Antibody variants against a Chitinophaga Activator of Hsp90 ATPase-like protein

The target is the Activator of Hsp90 ATPase-like protein from Chitinophaga: MEGLDEPFMLKFEYKEKPHILEVRPWIQQYKISYKVTVEECEITFEEDEEGQLRAIGDKHVHAGHTVDPQLLQDIARRIQETVNGQ

The starting antibody Fv, numbered sequentially along each chain: VH: QVQLVESGGGVVRPGRSLRLSCAASGFTSTSNLGNWVRQAPGKGLEWVAYINRDGSDKYYRDSVKGRFTISRDDSKNTLYLQMNSLRTEDTAVYYCARMLIKRDERGRIIGAKEVWGLGTTVTVSS VL: DIVMTQSPLSLSVTPGEPASISCRSSQSLVFFNGYNALDWYLQKPGHSPQLLIYLASNRYSGVPDRFSGSGSGTEYTLKISRVEAEDVGVYYCMQAYDNRNTFGQGTKLEIK

A model of the two together, with the target as the first chain:
């Protein structure tokens, strides 16, 4: 059970732009969420019914700015790979 | 086997403070969820406060918010409830409960273990 | 806060007969991943509460298989297929959805 709540870093390029993001797991009684600040927006990722991580809610907007959904999908995939030990 | 022992209860006048402790024995892990639940004489169970595994999140029932503080000391495997500005309606048996959620490598729930203490009595009266 | 409403509040059962306890929440207890965040507890006379069912339908370790939980969304049911004398006590549902773990009022089960 150790290490499930430890922050970790994602380092990658998306559309030729480097990203370095801290992923913060948030462990509650019956669920785990992953919180990431992307383009000054706090994004929460949770597993859906099929076990796939998704950005949840409709608050991916900050001061009129919306984070690219494809970038969020890429981040979700990378979190999943890290958590599954890939 | 895991055992929880609450202490710190007593009889006090309104406006006073008490600090409840919940010491765990038999645990091999310090990372677990913590709750305080109370039961007034002849009444049902009433959740009081919650603290997550690393202490970064704390939640309180509205009637105690601002007066009670939950905390944990993982080096002593102990959960605390600091109760300030006590009122007669805080009179109850206070239980601590701790839950270990068993998860696989992907974080999926594959089991649970939950333990309650025997309770410590708090009486607030004039 | 999420309000949890149990019915009945009191139940008197002949040994060997079934019993059923309902719990309704003021909002859905379903997480994004489909989990139903509803737990059932039994408090036997003179004892601390004990977990019976977690996540609506999972029997806790050591709980006899005559206990079963079902339901989703806002409506949940605890069933005892054949009540035994040791089942006497007060049954509570509790929501574990938002970490403010509110309980139902309790259902007192007695033997006739």

Nothing here is measured in a laboratory: both structures and binding effects are computed predictions.

What happens with light-chain A96G, in CDR-L3? Predicted binding is reduced. Ala96 rests against target Tyr30, and the mutant cannot be placed reliably on the target. Glycine removes the methyl group and loosens the backbone, and either could matter.

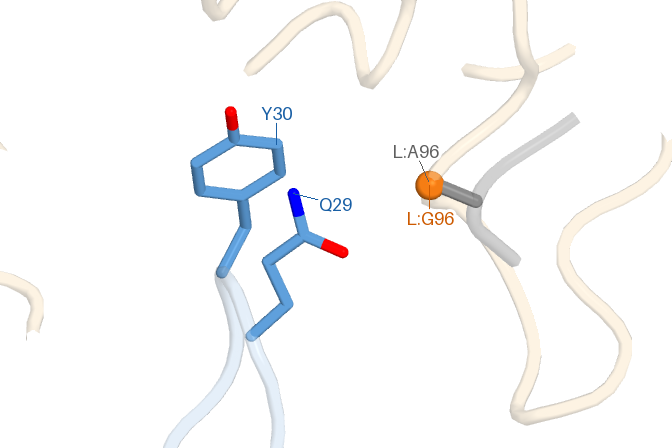
Light-chain A96G beside target Gln29 and Tyr30, with the old side chain gray, the new orange and target residues blue. In every panel, a dashed line is a polar contact in that particular model; some don't hold up in repeat predictions, and the text doesn't count them.

How does light-chain F32S, in CDR-L1, fare? It is predicted to be harmful. Phe32 lies across target Glu46, Glu47, Asp48, Arg54 and Ile56. The mutant's placement is uncertain, but serine probably covers too little of this patch, where even charged side chains offer carbon surfaces to a ring.

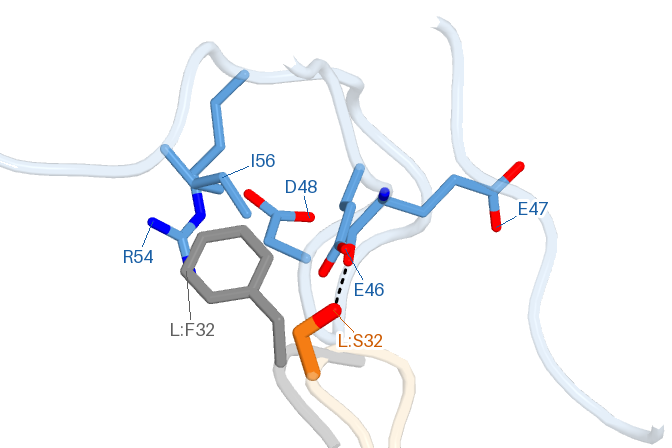
Light-chain F32S with target Glu46, Glu47, Asp48, Arg54 and Ile56.

What if heavy-chain L33F and I101V accompany light-chain G34Y? Predicted binding falls. In the parent, heavy-chain Leu33 meets target Gln29, heavy-chain Ile101 meets target Tyr30, and light-chain Gly34 grazes target Glu49. Two new rings might crowd the interface, but without a dependable structure the cause stays open.

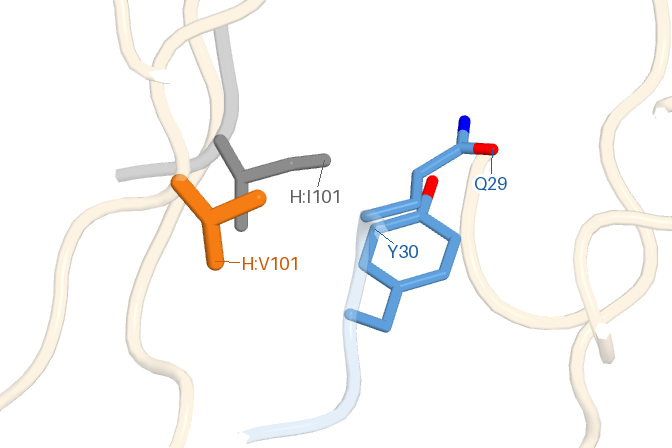
Heavy-chain I101V beside target Gln29 and Tyr30.

And heavy-chain R53I and E105L with light-chain Y54N? Predicted binding is greatly reduced, and the complex is uncertain. Beforehand, heavy-chain Arg53 hydrogen-bonds to the target's Met1 backbone, heavy-chain Glu105 brushes target Leu4 and Val83, and light-chain framework Tyr54 leans on target Tyr30. Losing that aromatic contact is one possible cost.

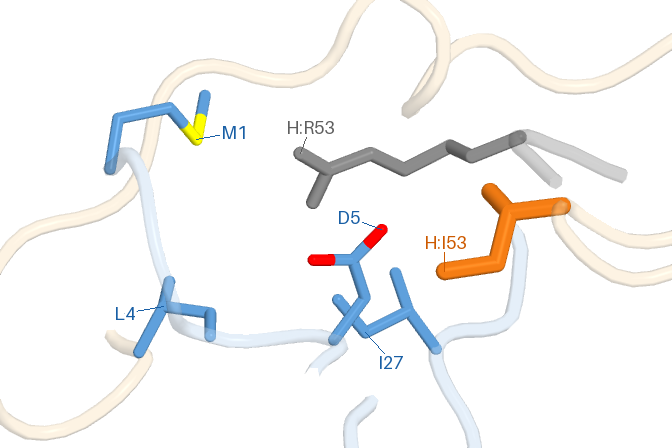
Heavy-chain R53I with target Met1, Leu4, Asp5 and Ile27.

What do heavy-chain K102R and R106H do in CDR-H3? Predicted binding is essentially unchanged. Position 102 gives up a marginal contact with target Met1, while histidine at 106 stays against target Asn84 and adds a hydrogen bond. An extra bond need not bring a net gain, and the starting design remains the parent.

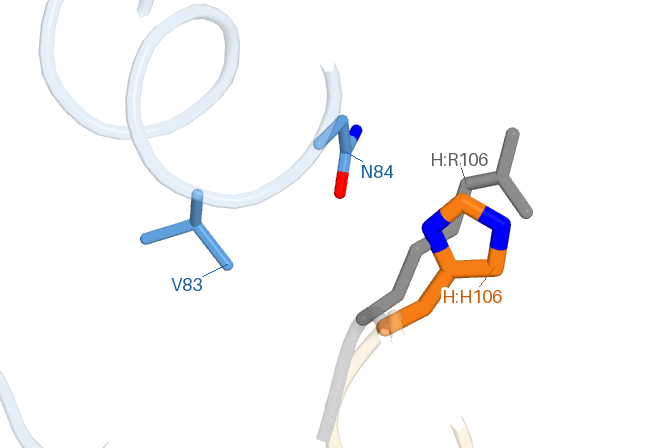
Heavy-chain R106H beside target Val83 and Asn84.

How about heavy-chain R53Y and D57A, in CDR-H2? Predicted binding is improved, and this mutant becomes the parent. Tyr53 trades arginine's bond to the target's Met1 backbone for packing against target Asp5 and Ile27. Ala57 loses a hydrogen bond and most of its contact with target Trp26. The ring's new packing plausibly outweighs that loss.

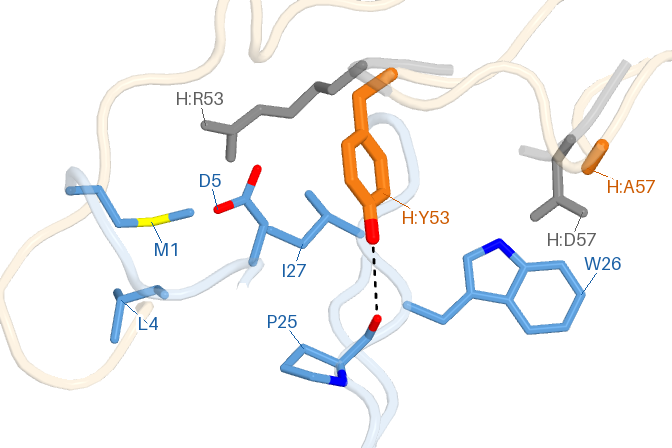
Heavy-chain R53Y and D57A with target Met1, Leu4, Asp5, Pro25, Trp26 and Ile27.

What follows from heavy-chain I101V with light-chain F31V and L55I? The set is predicted to be very harmful. All three positions still reach target Tyr30, and light-chain Val30 gains contact with target Glu49. However, heavy-chain Arg103 loses target Ile32, and light-chain Phe32 loses target Glu46 and Asp48. Hydrophobic side chains of different shape seem to shift the wider fit.

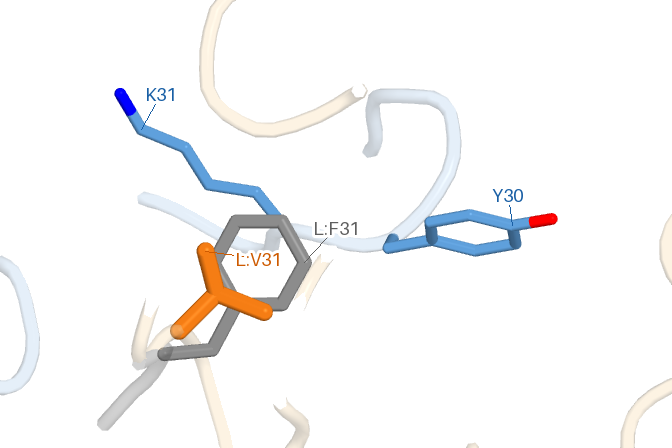
Light-chain F31V near target Tyr30 and Lys31, with the old binder laid onto the new pose.

Where do heavy-chain S31A and G107P lead? To much weaker predicted binding. The parent's Ser31 has no persistent target contact, and its Gly107 only skims target Ile32. These contacts explain little; proline may distort CDR-H3, though no reliable structure shows it.

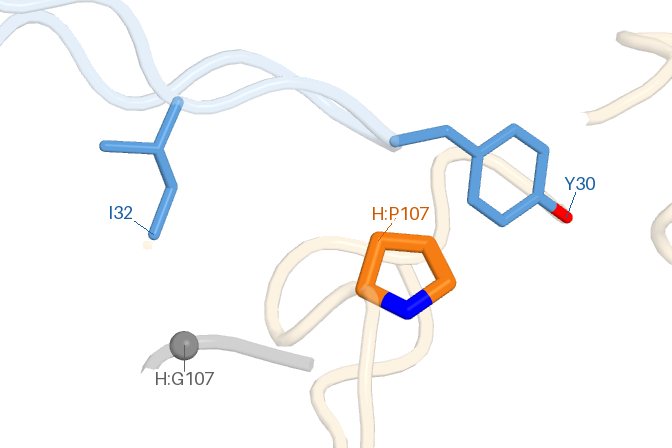
Heavy-chain G107P near target Tyr30 and Ile32, laid onto the parent's pose.

What does heavy-chain A57D do? It is predicted to be helpful and is carried forward. The restored aspartate again lies against target Trp26 and hydrogen-bonds to it, a natural pairing for a carboxylate and an indole NH. Light-chain Asn33 also gains a bond between its backbone and that of target Glu47. Only R53Y now separates this parent from the start, so the tyrosine earns credit of its own.

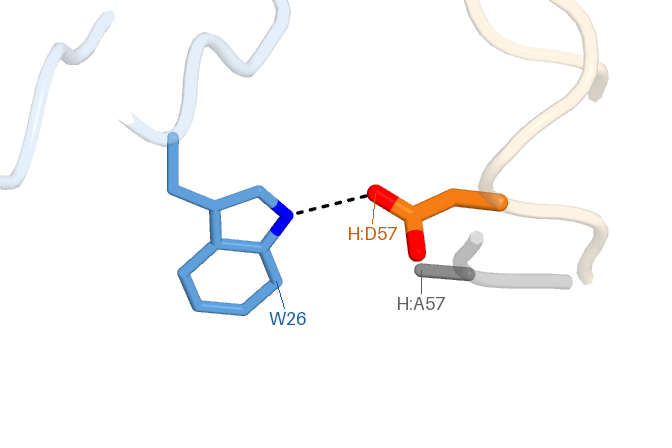
Heavy-chain A57D beside target Trp26.

What about light-chain L55D and N101D? Predicted binding drops sharply, leaving no trustworthy placement. The parent's Leu55 flanks target Tyr30, and its Asn101 lightly contacts target Gln29. Burying charge is expensive, which may explain the result, particularly where aspartate replaces leucine beside the ring.

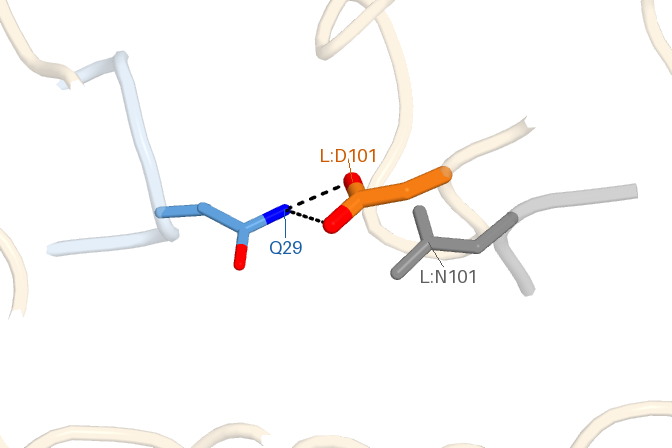
Light-chain N101D beside target Gln29.

How do heavy-chain S31R and I101V fare with light-chain F32S? Predicted binding is greatly reduced. Heavy-chain position 31 swaps contact with target Met1 for a salt bridge to target Asp5, and heavy-chain Val101 retains target Gln29 and Tyr30. Light-chain Ser32 bonds to the target backbone at Glu47 and Glu49. These polar gains apparently cannot replace the phenylalanine's broad packing.

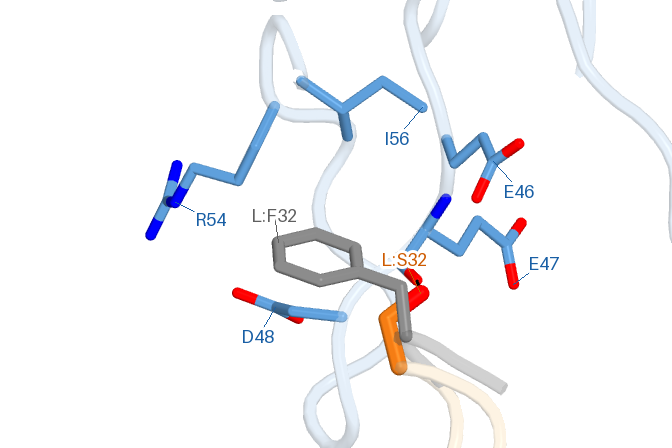
Light-chain F32S with target Glu46, Glu47, Asp48, Arg54 and Ile56.

And heavy-chain S31K with light-chain L55F? The pair is predicted to be very harmful. Both enlarge a contacting residue, the first beside target Met1 and the second beside target Tyr30. Crowding is plausible, but the modelled complex is too uncertain to locate it.

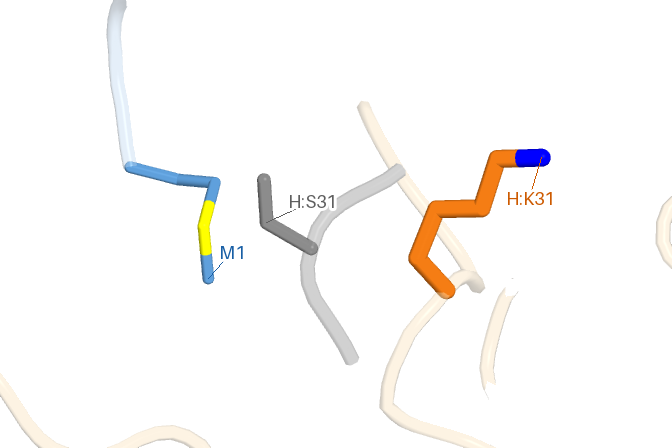
Heavy-chain S31K near target Met1, laid onto the parent's pose.

What comes of heavy-chain A112V with light-chain Y35L and A96K? Predicted binding improves, and all three edits enter the parent. The new Val112 and Leu35 only graze target Tyr30. Lys96 keeps alanine's contact with that ring and adds target Gln29, through packing and a hydrogen bond from its own backbone. Heavy-chain Tyr50 and light-chain Asn99 also engage Gln29, while target Gln28 gains a bond with heavy-chain Asp57 and loses one with heavy-chain Arg103. Closer enclosure of Gln29 may explain the gain, though no edit is isolated.

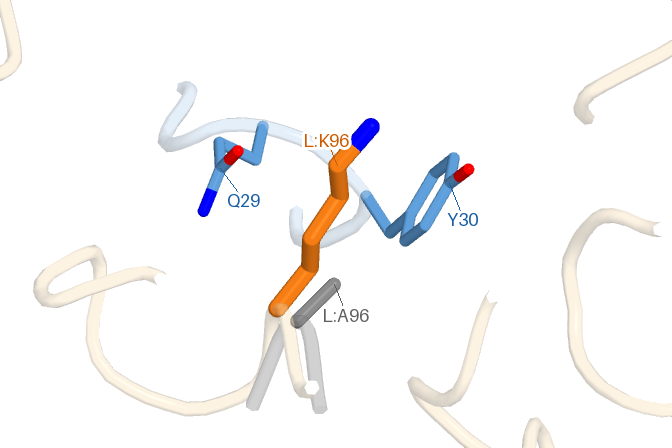
Light-chain A96K beside target Gln29 and Tyr30.

What if heavy-chain Y53G is paired with R106H? Predicted binding is reduced. Gly53 abandons target Asp5 and Ile27, and heavy-chain Asn52, Asp57 and Arg108 lose polar links to target Ile27, Gln28 and Glu47, respectively. His106 again bonds to target Asn84. Since R106H appeared harmless in an earlier pair, the missing ring is the likelier cause.

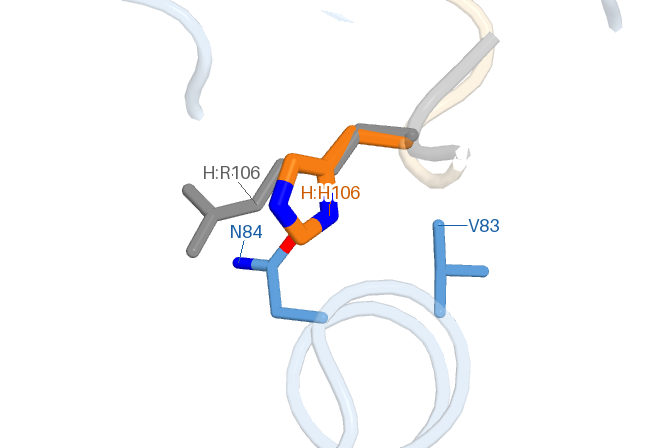
Heavy-chain R106H beside target Val83 and Asn84.

How does heavy-chain D104T combine with light-chain F32S and K96A? The mutant is predicted to bind less well. Heavy-chain position 104 still just brushes target Leu4. Light-chain Ser32 replaces broad packing with hydrogen bonds to target Glu46, Glu47 and Glu49, and light-chain Ala96 lets go of target Gln29. Links from heavy-chain Arg108 to Glu47 and light-chain Asn99 to Gln29 also vanish. New heavy-chain contacts with target Trp26, Gln28 and Gln29 apparently do not compensate.

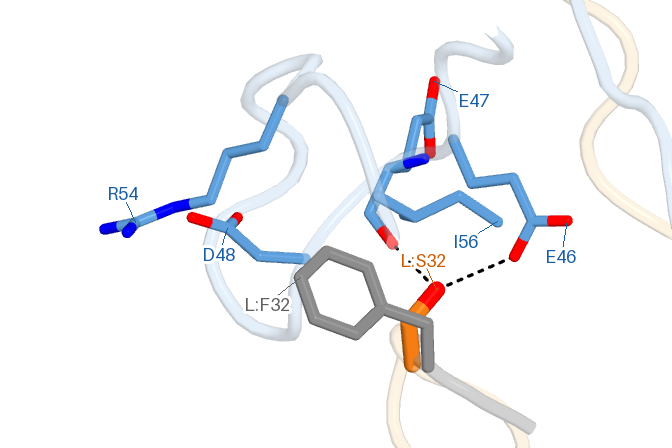
Light-chain F32S with target Glu46, Glu47, Asp48, Arg54 and Ile56.

The best design carries heavy-chain R53Y and A112V with light-chain Y35L and A96K. Its interface is modelled with confidence, and its predicted binding is far better than the start's: VH: QVQLVESGGGVVRPGRSLRLSCAASGFTSTSNLGNWVRQAPGKGLEWVAYINYDGSDKYYRDSVKGRFTISRDDSKNTLYLQMNSLRTEDTAVYYCARMLIKRDERGRIIGVKEVWGLGTTVTVSS VL: DIVMTQSPLSLSVTPGEPASISCRSSQSLVFFNGLNALDWYLQKPGHSPQLLIYLASNRYSGVPDRFSGSGSGTEYTLKISRVEAEDVGVYYCMQKYDNRNTFGQGTKLEIK

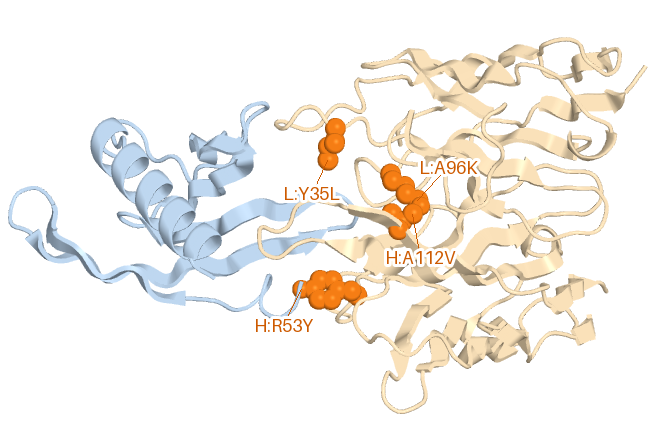
The final complex, with the target pale blue, the binder pale orange and side chains that differ from the start as orange spheres.

What, then, does this target want? The predictions favor a hydrophobic enclosure for target Tyr30, built from heavy-chain Met99, Ile101 and Ile109 and light-chain Phe31 and Leu55, with a hydrogen bond from light-chain Asp39. They favor packing and hydrogen bonds around target Gln29, supplied in part by light-chain Lys96, Asn99 and Asn101. Elsewhere they prefer light-chain Phe32 across the target's Glu46 to Asp48 stretch, heavy-chain Tyr53 against target Asp5 and Ile27, and heavy-chain Asp57 bonded to target Trp26.

They disfavor serine at light-chain 32 and glycine at light-chain 96. Less certainly, because those edits came in groups, they argue against charging or reshaping light-chain Leu55, trimming light-chain Phe31 or heavy-chain Ile101, and placing proline at heavy-chain 107. Where a ring covers a broad target surface, the predictions favor keeping it over trading it for hydrogen bonds.